# Fitting a nanobody to a bacterial four-helix bundle

The target was a bacterial four-helix bundle protein with this sequence: MNTVRSYKDLIVWQKSIDLVVLVYAATKQFPSDERFGLSSQMQRASVSIAANIAEGHGRGTRSDYAHFLDMANGSVAEVETILTIARKLSHCSSEQCSTIEKQLSEIGKMLGVLRAKLRPRA

The binder was a nanobody (VHH) of 112 residues, which started as: EVQLVESGGGLVQAGGSLRLSCVASGITDDLIAMAWYRQPPGNERDWVATIVLDFTFYADSVKGRFTVSRDNAKNTLYLQMNSLEPEDTATYYCWDYSNKIWGQGTLVTVSS

The predicted pose of the binder on its target:
């Protein structure tokens, strides 16, 4: 898959779509009383990562792009926080939690690299 | 075994519309994330649109003209293509992010 002229050239965007799939699978196993709590929040936060990357890539300025990457990184932290809570409450299996953590870590590192390219030198 | 089969391609004049379908069979889980790609003649496969849960994403070249949607009861992904241009001529493929599989493709030809 090497034919993209848009934000899909960003491997991080593709990984964020894969993360949504993982989050959806895990949150379906959460207790039903979390349906409008942790499940909904985690799902929305995971989609926000992908949406912010896409929005930033479409912007015409470096500062706009950097802003949306910062928002994407904030959404990564939100998913991490919810995952930590879900793990403490035993809502997901150790394997599911670890898989999501690994994907989040990779996304966070890639966002950091992209963001660093947009910083002015001090 | 999961399989994706596209249909609805054909010959259409510029300015026309087509609706493509992608039927998934062998699915035991909900379809979470699906996409449409296209491969113009002699070119590489290009991303067109993605649907994840209730959210949609579009390539700039098709935004406002194409709409991706799905019917989970029928395990079917749709691409409504309006205001077609000759540059939209391609073989259109669907992609399932969960199972990492492609369909066989359906040819769309847009004549001037």
């Amino acid at each position: 898959m090497n034919t993209v002229r848009s934000y899909k050239d960003l491997i991080v965007w593709q990984k964020s779509i894969d993360l949504v799939v993982l989050v959806y699978a895990a949150t379906k196993q959460f207790p039903s009383d979390e349906r409008f709590g942790l499940s909904s929040q985690m799902q929305r936060a995971s989609v926000s990562i992908a949406a912010n990357i896409a929005e930033g890539h479409g912007r015409g300025t470096r500062s706009d792009y950097a802003h949306f990457l910062d928002m994407a990184n904030g959404s990564v932290a939100e998913v991490e926080t919810i995952l930590t809570i879900a793990r403490k409450l035993s809502h997901c299996s150790s394997e599911q939690c670890s898989t999501i953590e690994k994907q989040l870590s990779e996304i966070g590192k890639m966002l950091g690299v992209l963001r660093a390219k947009l910083r002015p030198r001090a | 075994e999961v399989q994706l089969v596209e249909s609805g391609g054909g010959l259409v004049q510029a300015g026309g519309s087509l609706r493509l379908s992608c039927v998934a069979s062998g699915i035991t889980d909900d379809l979470i994330a699906m996409a449409w790609y296209r491969q113009p003649p002699g070119n590489e496969r290009d991303w067109v649109a993605t649907i994840v849960l209730d959210f949609t994403f579009y390539a700039d070249s098709v935004k406002g003209r194409f709409t991706v949607s799905r019917d989970n009861a029928k395990n079917t992904l749709y691409l409504q293509m309006n205001s077609l241009e000759p540059e939209d001529t391609a073989t259109y493929y669907c992609w399932d992010y969960s199972n990492k599989i492609w369909g066989q493709g359906t040819l769309v030809t847009v004549s001037s």

The site lay along the target's helices. Target residues W13, I17, V20, V21, Y24, V47 and A51 formed a largely hydrophobic surface, with the polar Q14 and acidic D18 alongside. The nanobody met it with all three binding loops (CDR1, CDR2 and CDR3) and with its framework residue W47. Numbering here runs sequentially along each chain and follows no antibody scheme.

Every structure and every effect on binding came from a computer model, and none was measured. A script chose the replacements, and each mutant was compared with the parent sequence, meaning the best design up to that point.

## The charged contact in CDR3

K100Y, in the binder's CDR3, was predicted to weaken binding. In the parent sequence, K100 formed a salt bridge with target D18, whereas the mutant could not be placed on the target with confidence. Tyrosine can donate a hydrogen bond but has no positive charge to offer an aspartate, so the loss of the charge pair was a likely cause.

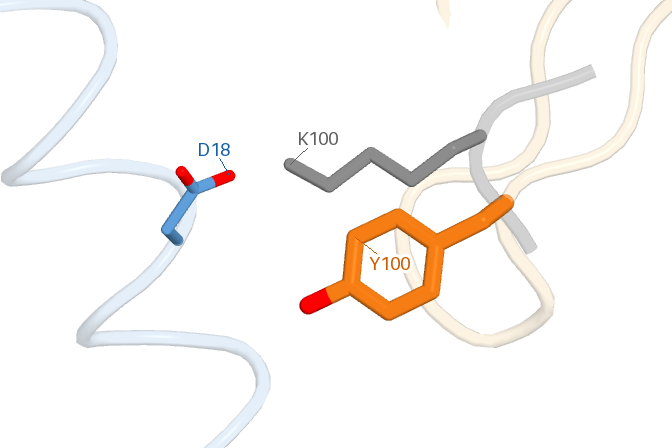
Binder replacement K100Y beside target D18, with the old side chain in gray, the new one in orange and the target's residues in blue. Dashes in these pictures mark polar contacts in a single prediction; a bond that most other predictions lack is treated as absent in the text.

## Where CDR1 and CDR2 met the helices

The double mutant A33Y+F55L was a far poorer predicted binder. Before the change, A33 in CDR1 only grazed target I17 and V21, while F55 in CDR2 rested against target V47. Afterwards there was no reliable model of the complex. One position had grown a ring and the other had lost one, and this mutant alone could not show which mattered.

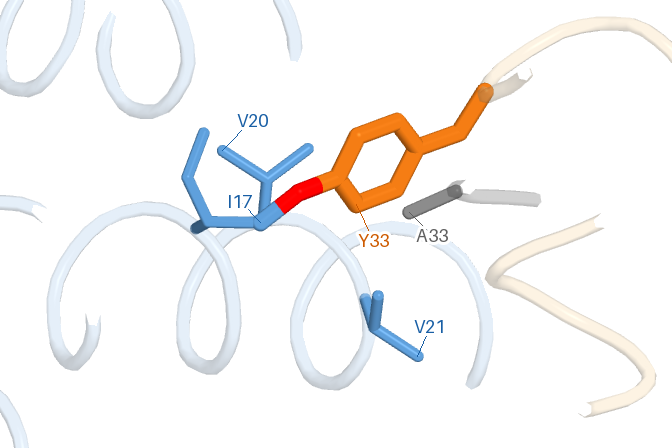
The binder's A33Y replacement, shown with target I17, V20 and V21.

A33T on its own was predicted to weaken binding sharply. Alanine's light touch on target I17 and V21 gave way to an uncertain binding mode. Threonine is only modestly larger, but it branches next to the backbone and carries a hydroxyl. Together with the tyrosine mutant, this suggested that binder position 33 had little room for extra bulk or polarity.

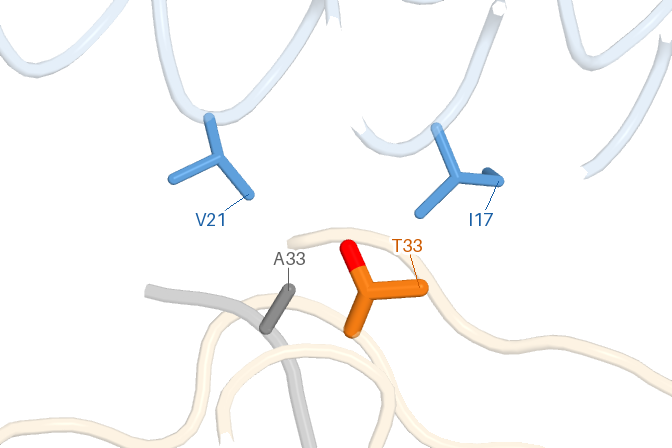
A33T in the binder, near target I17 and V21.

In CDR2, T50F gave a much poorer predicted binder. The original threonine lay against target W13, and no dependable arrangement emerged with phenylalanine. Placing an aromatic ring beside a tryptophan can be attractive, but binder W47 and F57 already contacted that side chain, and another ring may have crowded them.

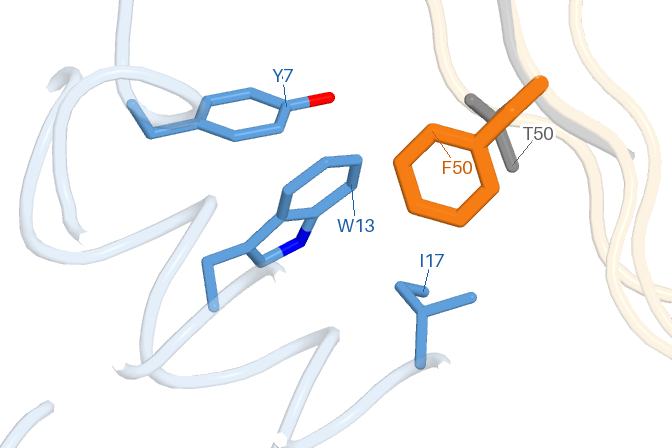
The T50F binder laid onto the parent's pose, with target Y7, W13 and I17.

F57S, further along CDR2, was predicted to weaken binding. The phenylalanine had packed against both W13 and A51 of the target, spanning residues far apart in its sequence. The serine mutant had no well-defined position on the target, plausibly because a short polar side chain could not cover that hydrophobic surface.

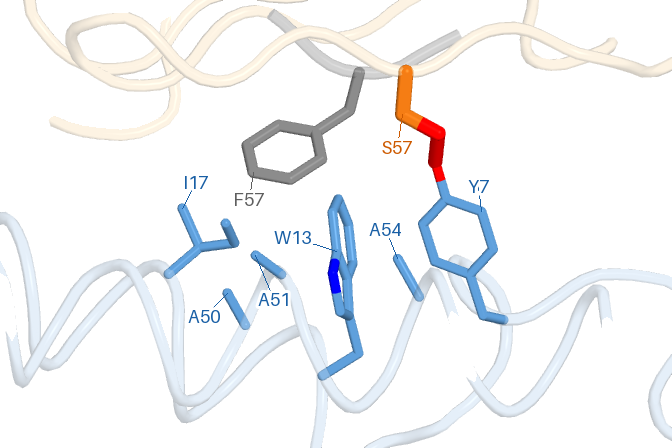
Binder replacement F57S among target Y7, W13, I17, A50, A51 and A54.

With T50I, predicted binding fell steeply. The threonine's contact with target W13 was again exchanged for a complex too uncertain to interpret. Isoleucine keeps threonine's branched shape, but like phenylalanine it is larger and lacks the hydroxyl. Either size or polarity could therefore have explained the preference for threonine.

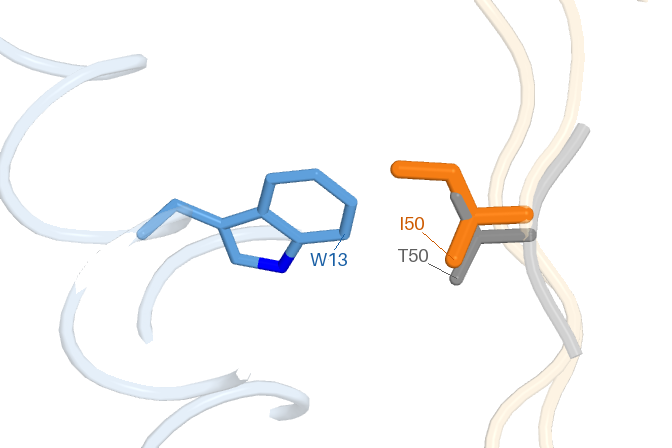
T50I in the binder, next to target W13.

## The surface around target I17

The CDR3 mutant Y97T was a far poorer predicted binder than the parent sequence, which was still the starting design. Binder Y97 had lain across target Q14 and I17, and the mutant yielded no trustworthy contacts to compare. Threonine retains a hydroxyl, but probably lacked the reach and flat surface needed to cover both residues.

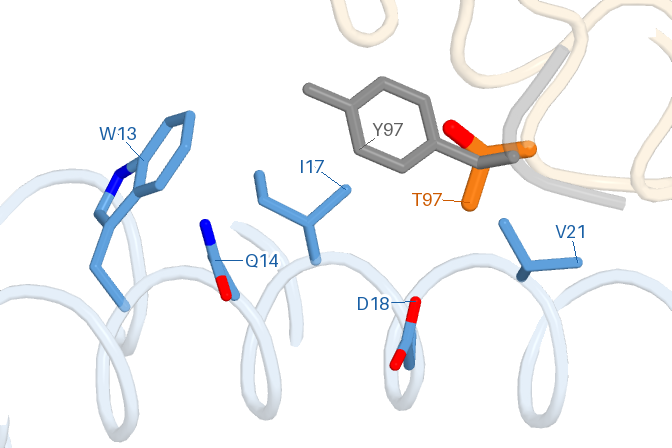
The binder's Y97T replacement, facing target W13, Q14, I17, D18 and V21.

Y58D+Y97S was also predicted to weaken binding greatly. Binder Y58, in CDR2, had made no consistent contact with the target, so removing the Y97 ring from target Q14 and I17 was the more obvious suspect. However, the mutant's placement was unresolved, and an indirect effect of the new aspartate could not be excluded.

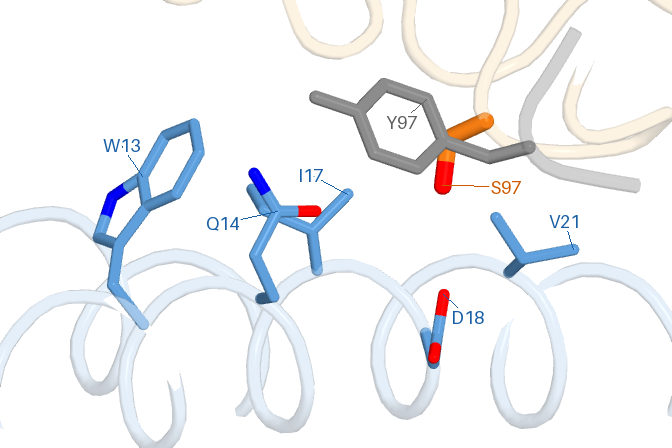
Y97S in the binder, drawn with target W13, Q14, I17, D18 and V21.

V52F, in CDR2, produced a much poorer predicted binder. Valine had sat against target I17 and V20, but with phenylalanine the model found no convincing fit. Both side chains are hydrophobic, which pointed to shape or size as the problem. A rigid ring may have been too much to accommodate against these aliphatic residues.

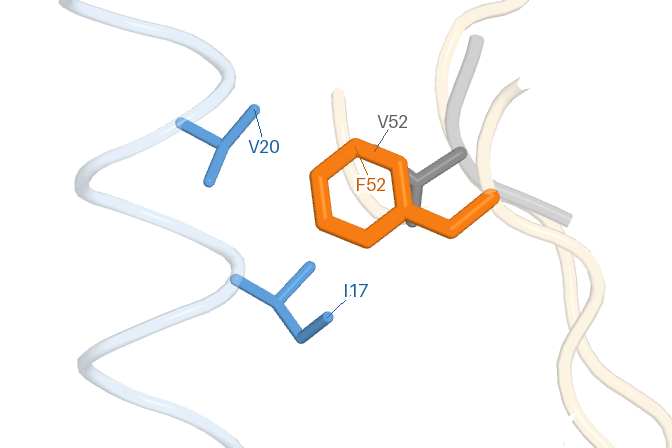
Binder replacement V52F beside target I17 and V20.

Y97K was predicted to weaken binding by a wide margin. The tyrosine's packing on target Q14 and I17 was replaced by an ill-defined interface. A lysine might in principle pair with the nearby target D18, but binder K100 already did so, and a flexible charged chain was probably a poor substitute for the ring.

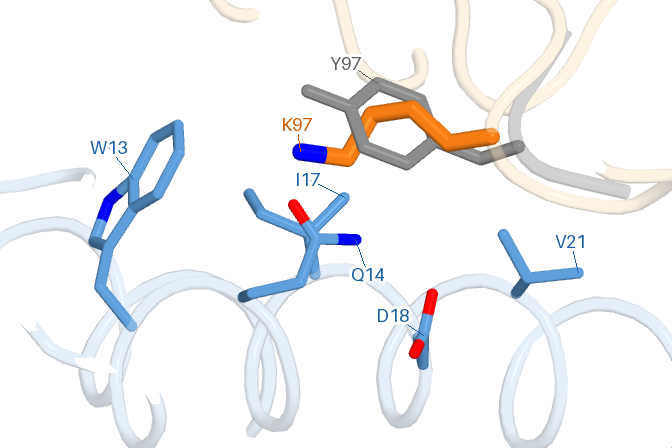
The Y97K binder superimposed on the parent's pose, with target W13, Q14, I17, D18 and V21.

The pair I32L+Y97E made a far poorer predicted binder. In the parent sequence, I32 of CDR1 leaned on target V21 and Y24, while binder Y97 covered target Q14 and I17. Neither new side chain could be located reliably against the target. Leucine shifted a branch point and glutamate swapped a ring for a negative charge, but their effects could not be separated.

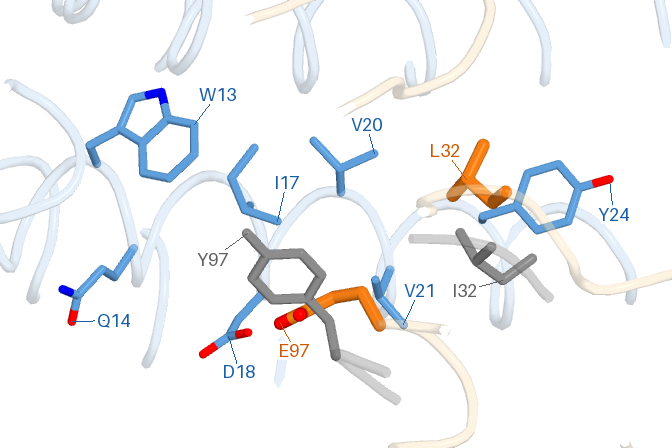
Binder replacements I32L+Y97E, with target W13, Q14, I17, D18, V20, V21 and Y24.

## CDR2 and the hydrophobic face

F57V was predicted to weaken binding severely. The binder's phenylalanine had bridged target W13 and A51, and the valine mutant did not settle into a credible complex. Keeping the position hydrophobic was evidently not enough, at least with so short a side chain.

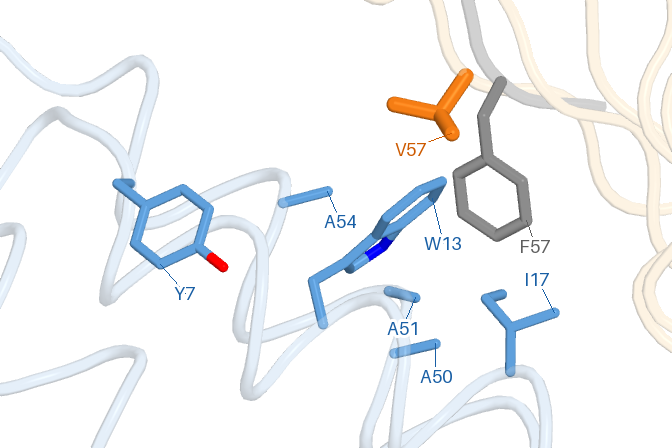
F57V in the binder, surrounded by target Y7, W13, I17, A50, A51 and A54.

F57L likewise gave a much poorer predicted binder. Leucine is closer to phenylalanine in size, yet it too left the docking uncertain where the ring had met target W13 and A51. Serine, valine and leucine together suggested a need for an aromatic face here. The contacts did not explain why serine cost the least.

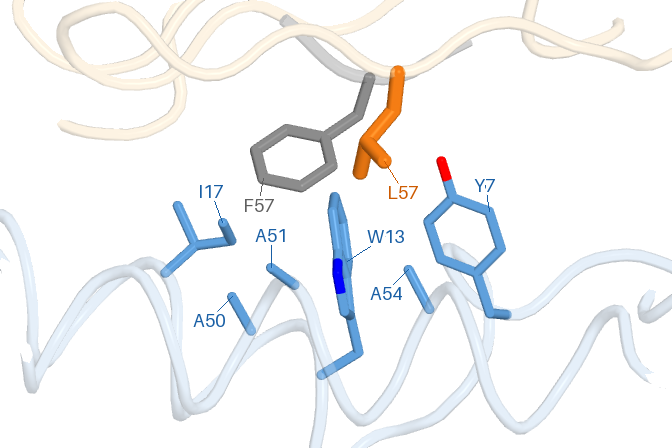
The binder's F57L replacement, with target Y7, W13, I17, A50, A51 and A54.

F55L alone was predicted to strengthen binding greatly, and this mutant became the parent sequence. Where the binder's phenylalanine had packed against target V47, leucine only brushed it. The nanobody also shifted on the target, and its F57 lost contact with target A51.

Those reduced contacts did not explain the gain, although the smaller side chain may have let the whole binder sit more comfortably. The result also pointed to A33Y as the damaging part of the earlier A33Y+F55L mutant.

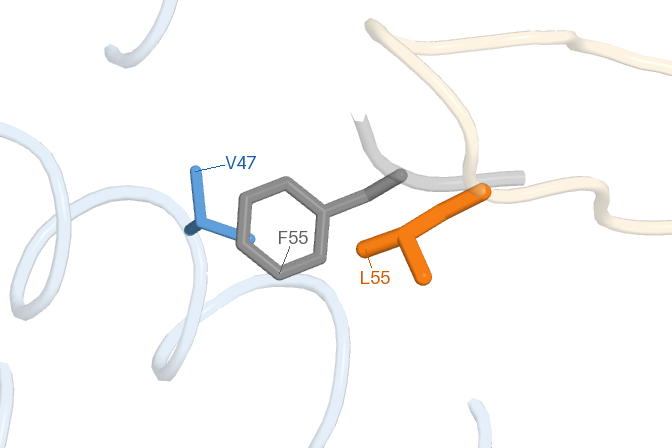
Binder replacement F55L next to target V47.

Adding L53V gave a better predicted binder, and it was carried forward with F55L. Valine lay against target Y24 just as leucine had, so the differences appeared elsewhere in CDR2. Binder V52 picked up packing on target V20 and binder F57 on target A51, both contacts seen in the starting design. A shorter side chain at position 53 may have allowed the loop to draw closer to the helices.

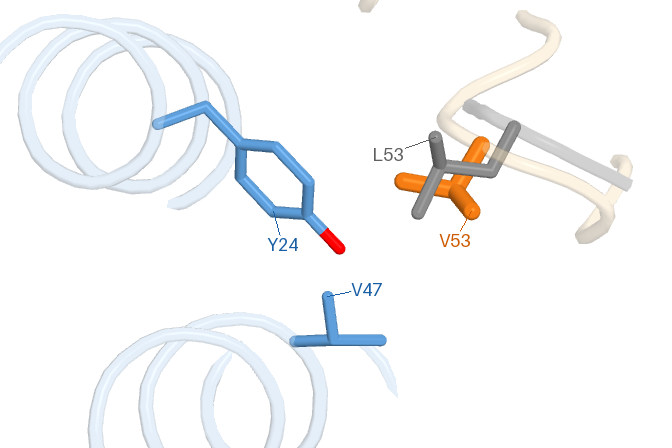
L53V in the binder, shown with target Y24 and V47.

V52L+S98T was predicted to strengthen binding further, and both replacements joined the parent sequence. Binder L52 kept the valine's contacts with target I17 and V20. In CDR3, S98 had scarcely reached target V21, whereas T98 packed against it.

Threonine's extra methyl group offered a plausible explanation, and leucine may have filled space in a way that the rigid phenylalanine could not. Since neither replacement was tested alone, the credit belonged to the pair.

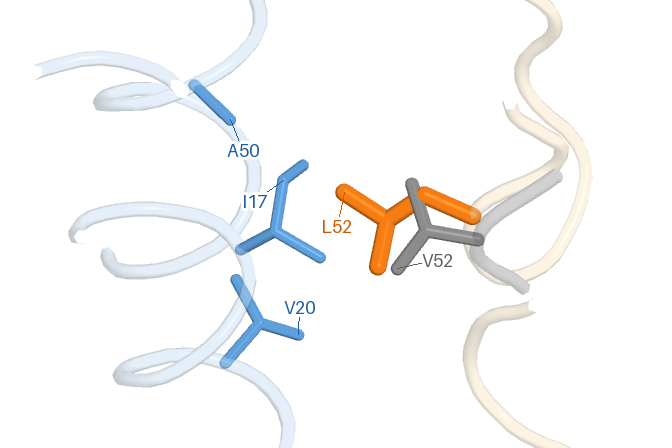
The binder's V52L replacement, with target I17, V20 and A50.

## CDR3 beside target Q14 and D18

Against this updated parent sequence, Y97E was a far poorer predicted binder. By now the binder's tyrosine formed a hydrogen bond to target Q14 as well as packing on Q14 and I17. Glutamate kept a hydrogen bond to target Q14 and the contact with I17, but lost the packing on Q14 and brought a negative charge close to target D18. Repulsion probably added to the cost of losing the ring, a loss shared by every replacement tried here.

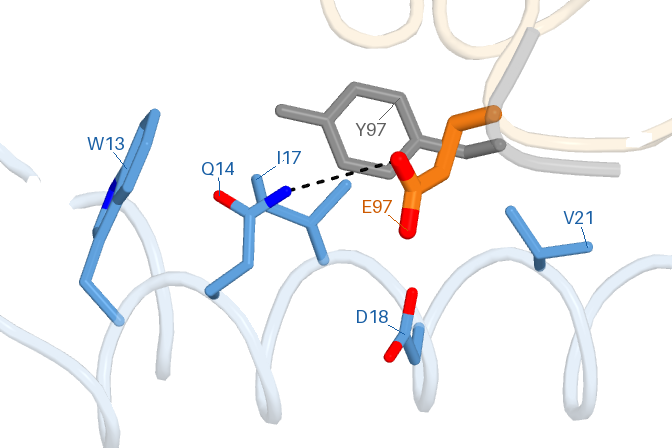
Binder replacement Y97E opposite target W13, Q14, I17, D18 and V21.

Y97D was predicted to weaken binding sharply too, leaving the parent sequence unchanged. Aspartate still formed a hydrogen bond to target Q14, but it lost the tyrosine's packing on both Q14 and I17 and sat near the like charge of target D18. The binder's framework residue Y37 also lost its hydrogen bond to target Q14. Preserving the polar contact at position 97 apparently could not make up for the rest.

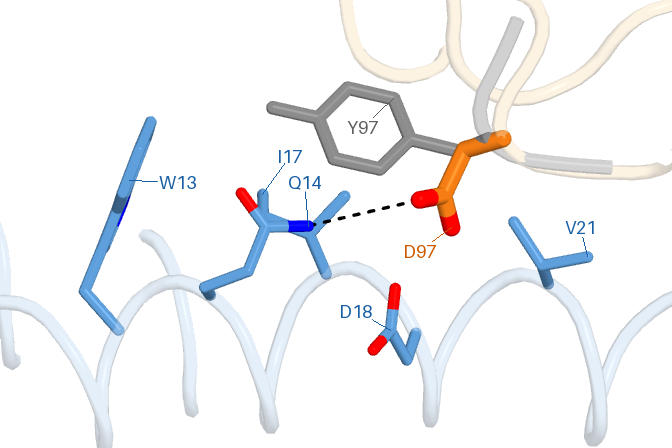
Y97D in the binder, alongside target W13, Q14, I17, D18 and V21.

## The interface as a whole

The best design carried V52L+L53V+F55L+S98T and had this sequence: EVQLVESGGGLVQAGGSLRLSCVASGITDDLIAMAWYRQPPGNERDWVATILVDLTFYADSVKGRFTVSRDNAKNTLYLQMNSLEPEDTATYYCWDYTNKIWGQGTLVTVSS

It was a far better predicted binder than the starting design, and its interface was modelled with confidence. All four replacements were modest changes in size or shape, three in CDR2 and one in CDR3.

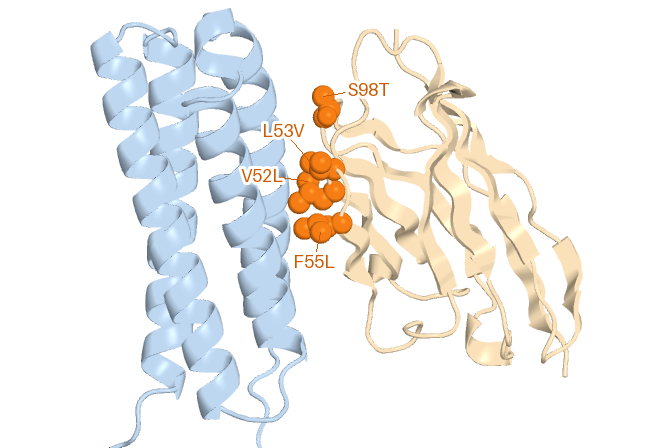
The whole final complex, with the target in pale blue, the binder in pale orange and the side chains of V52L+L53V+F55L+S98T as orange spheres.

For this target, the predictions favored a closely fitted hydrophobic center. Binder W47, T50 and F57 gathered around target W13, with W47 also reaching target L10 and F57 covering target A51 and A54. Binder L52 met target I17 and V20, binder T98 met target V21, and binder I32 and V53 lay against target Y24.

Polar contacts completed the modelled interface. Binder Y37 and Y97 formed hydrogen bonds to target Q14, and binder D29, D60 and K100 made salt bridges with target K28, R5 and D18, respectively. Of these charge pairs, only the one involving K100 was tested by a replacement.

On the binder, the predictions favored aromatic rings at 57 and 97, a positive charge at 100, and small side chains at 33 and 50. They preferred aliphatic residues of moderate size at 53 and 55, and leucine at 52 together with threonine at 98. They argued against extra bulk at 33 or 50, a phenylalanine ring at 52 or 55, and giving up the ring at 57 or 97, including for an acidic side chain at 97 that would face target D18.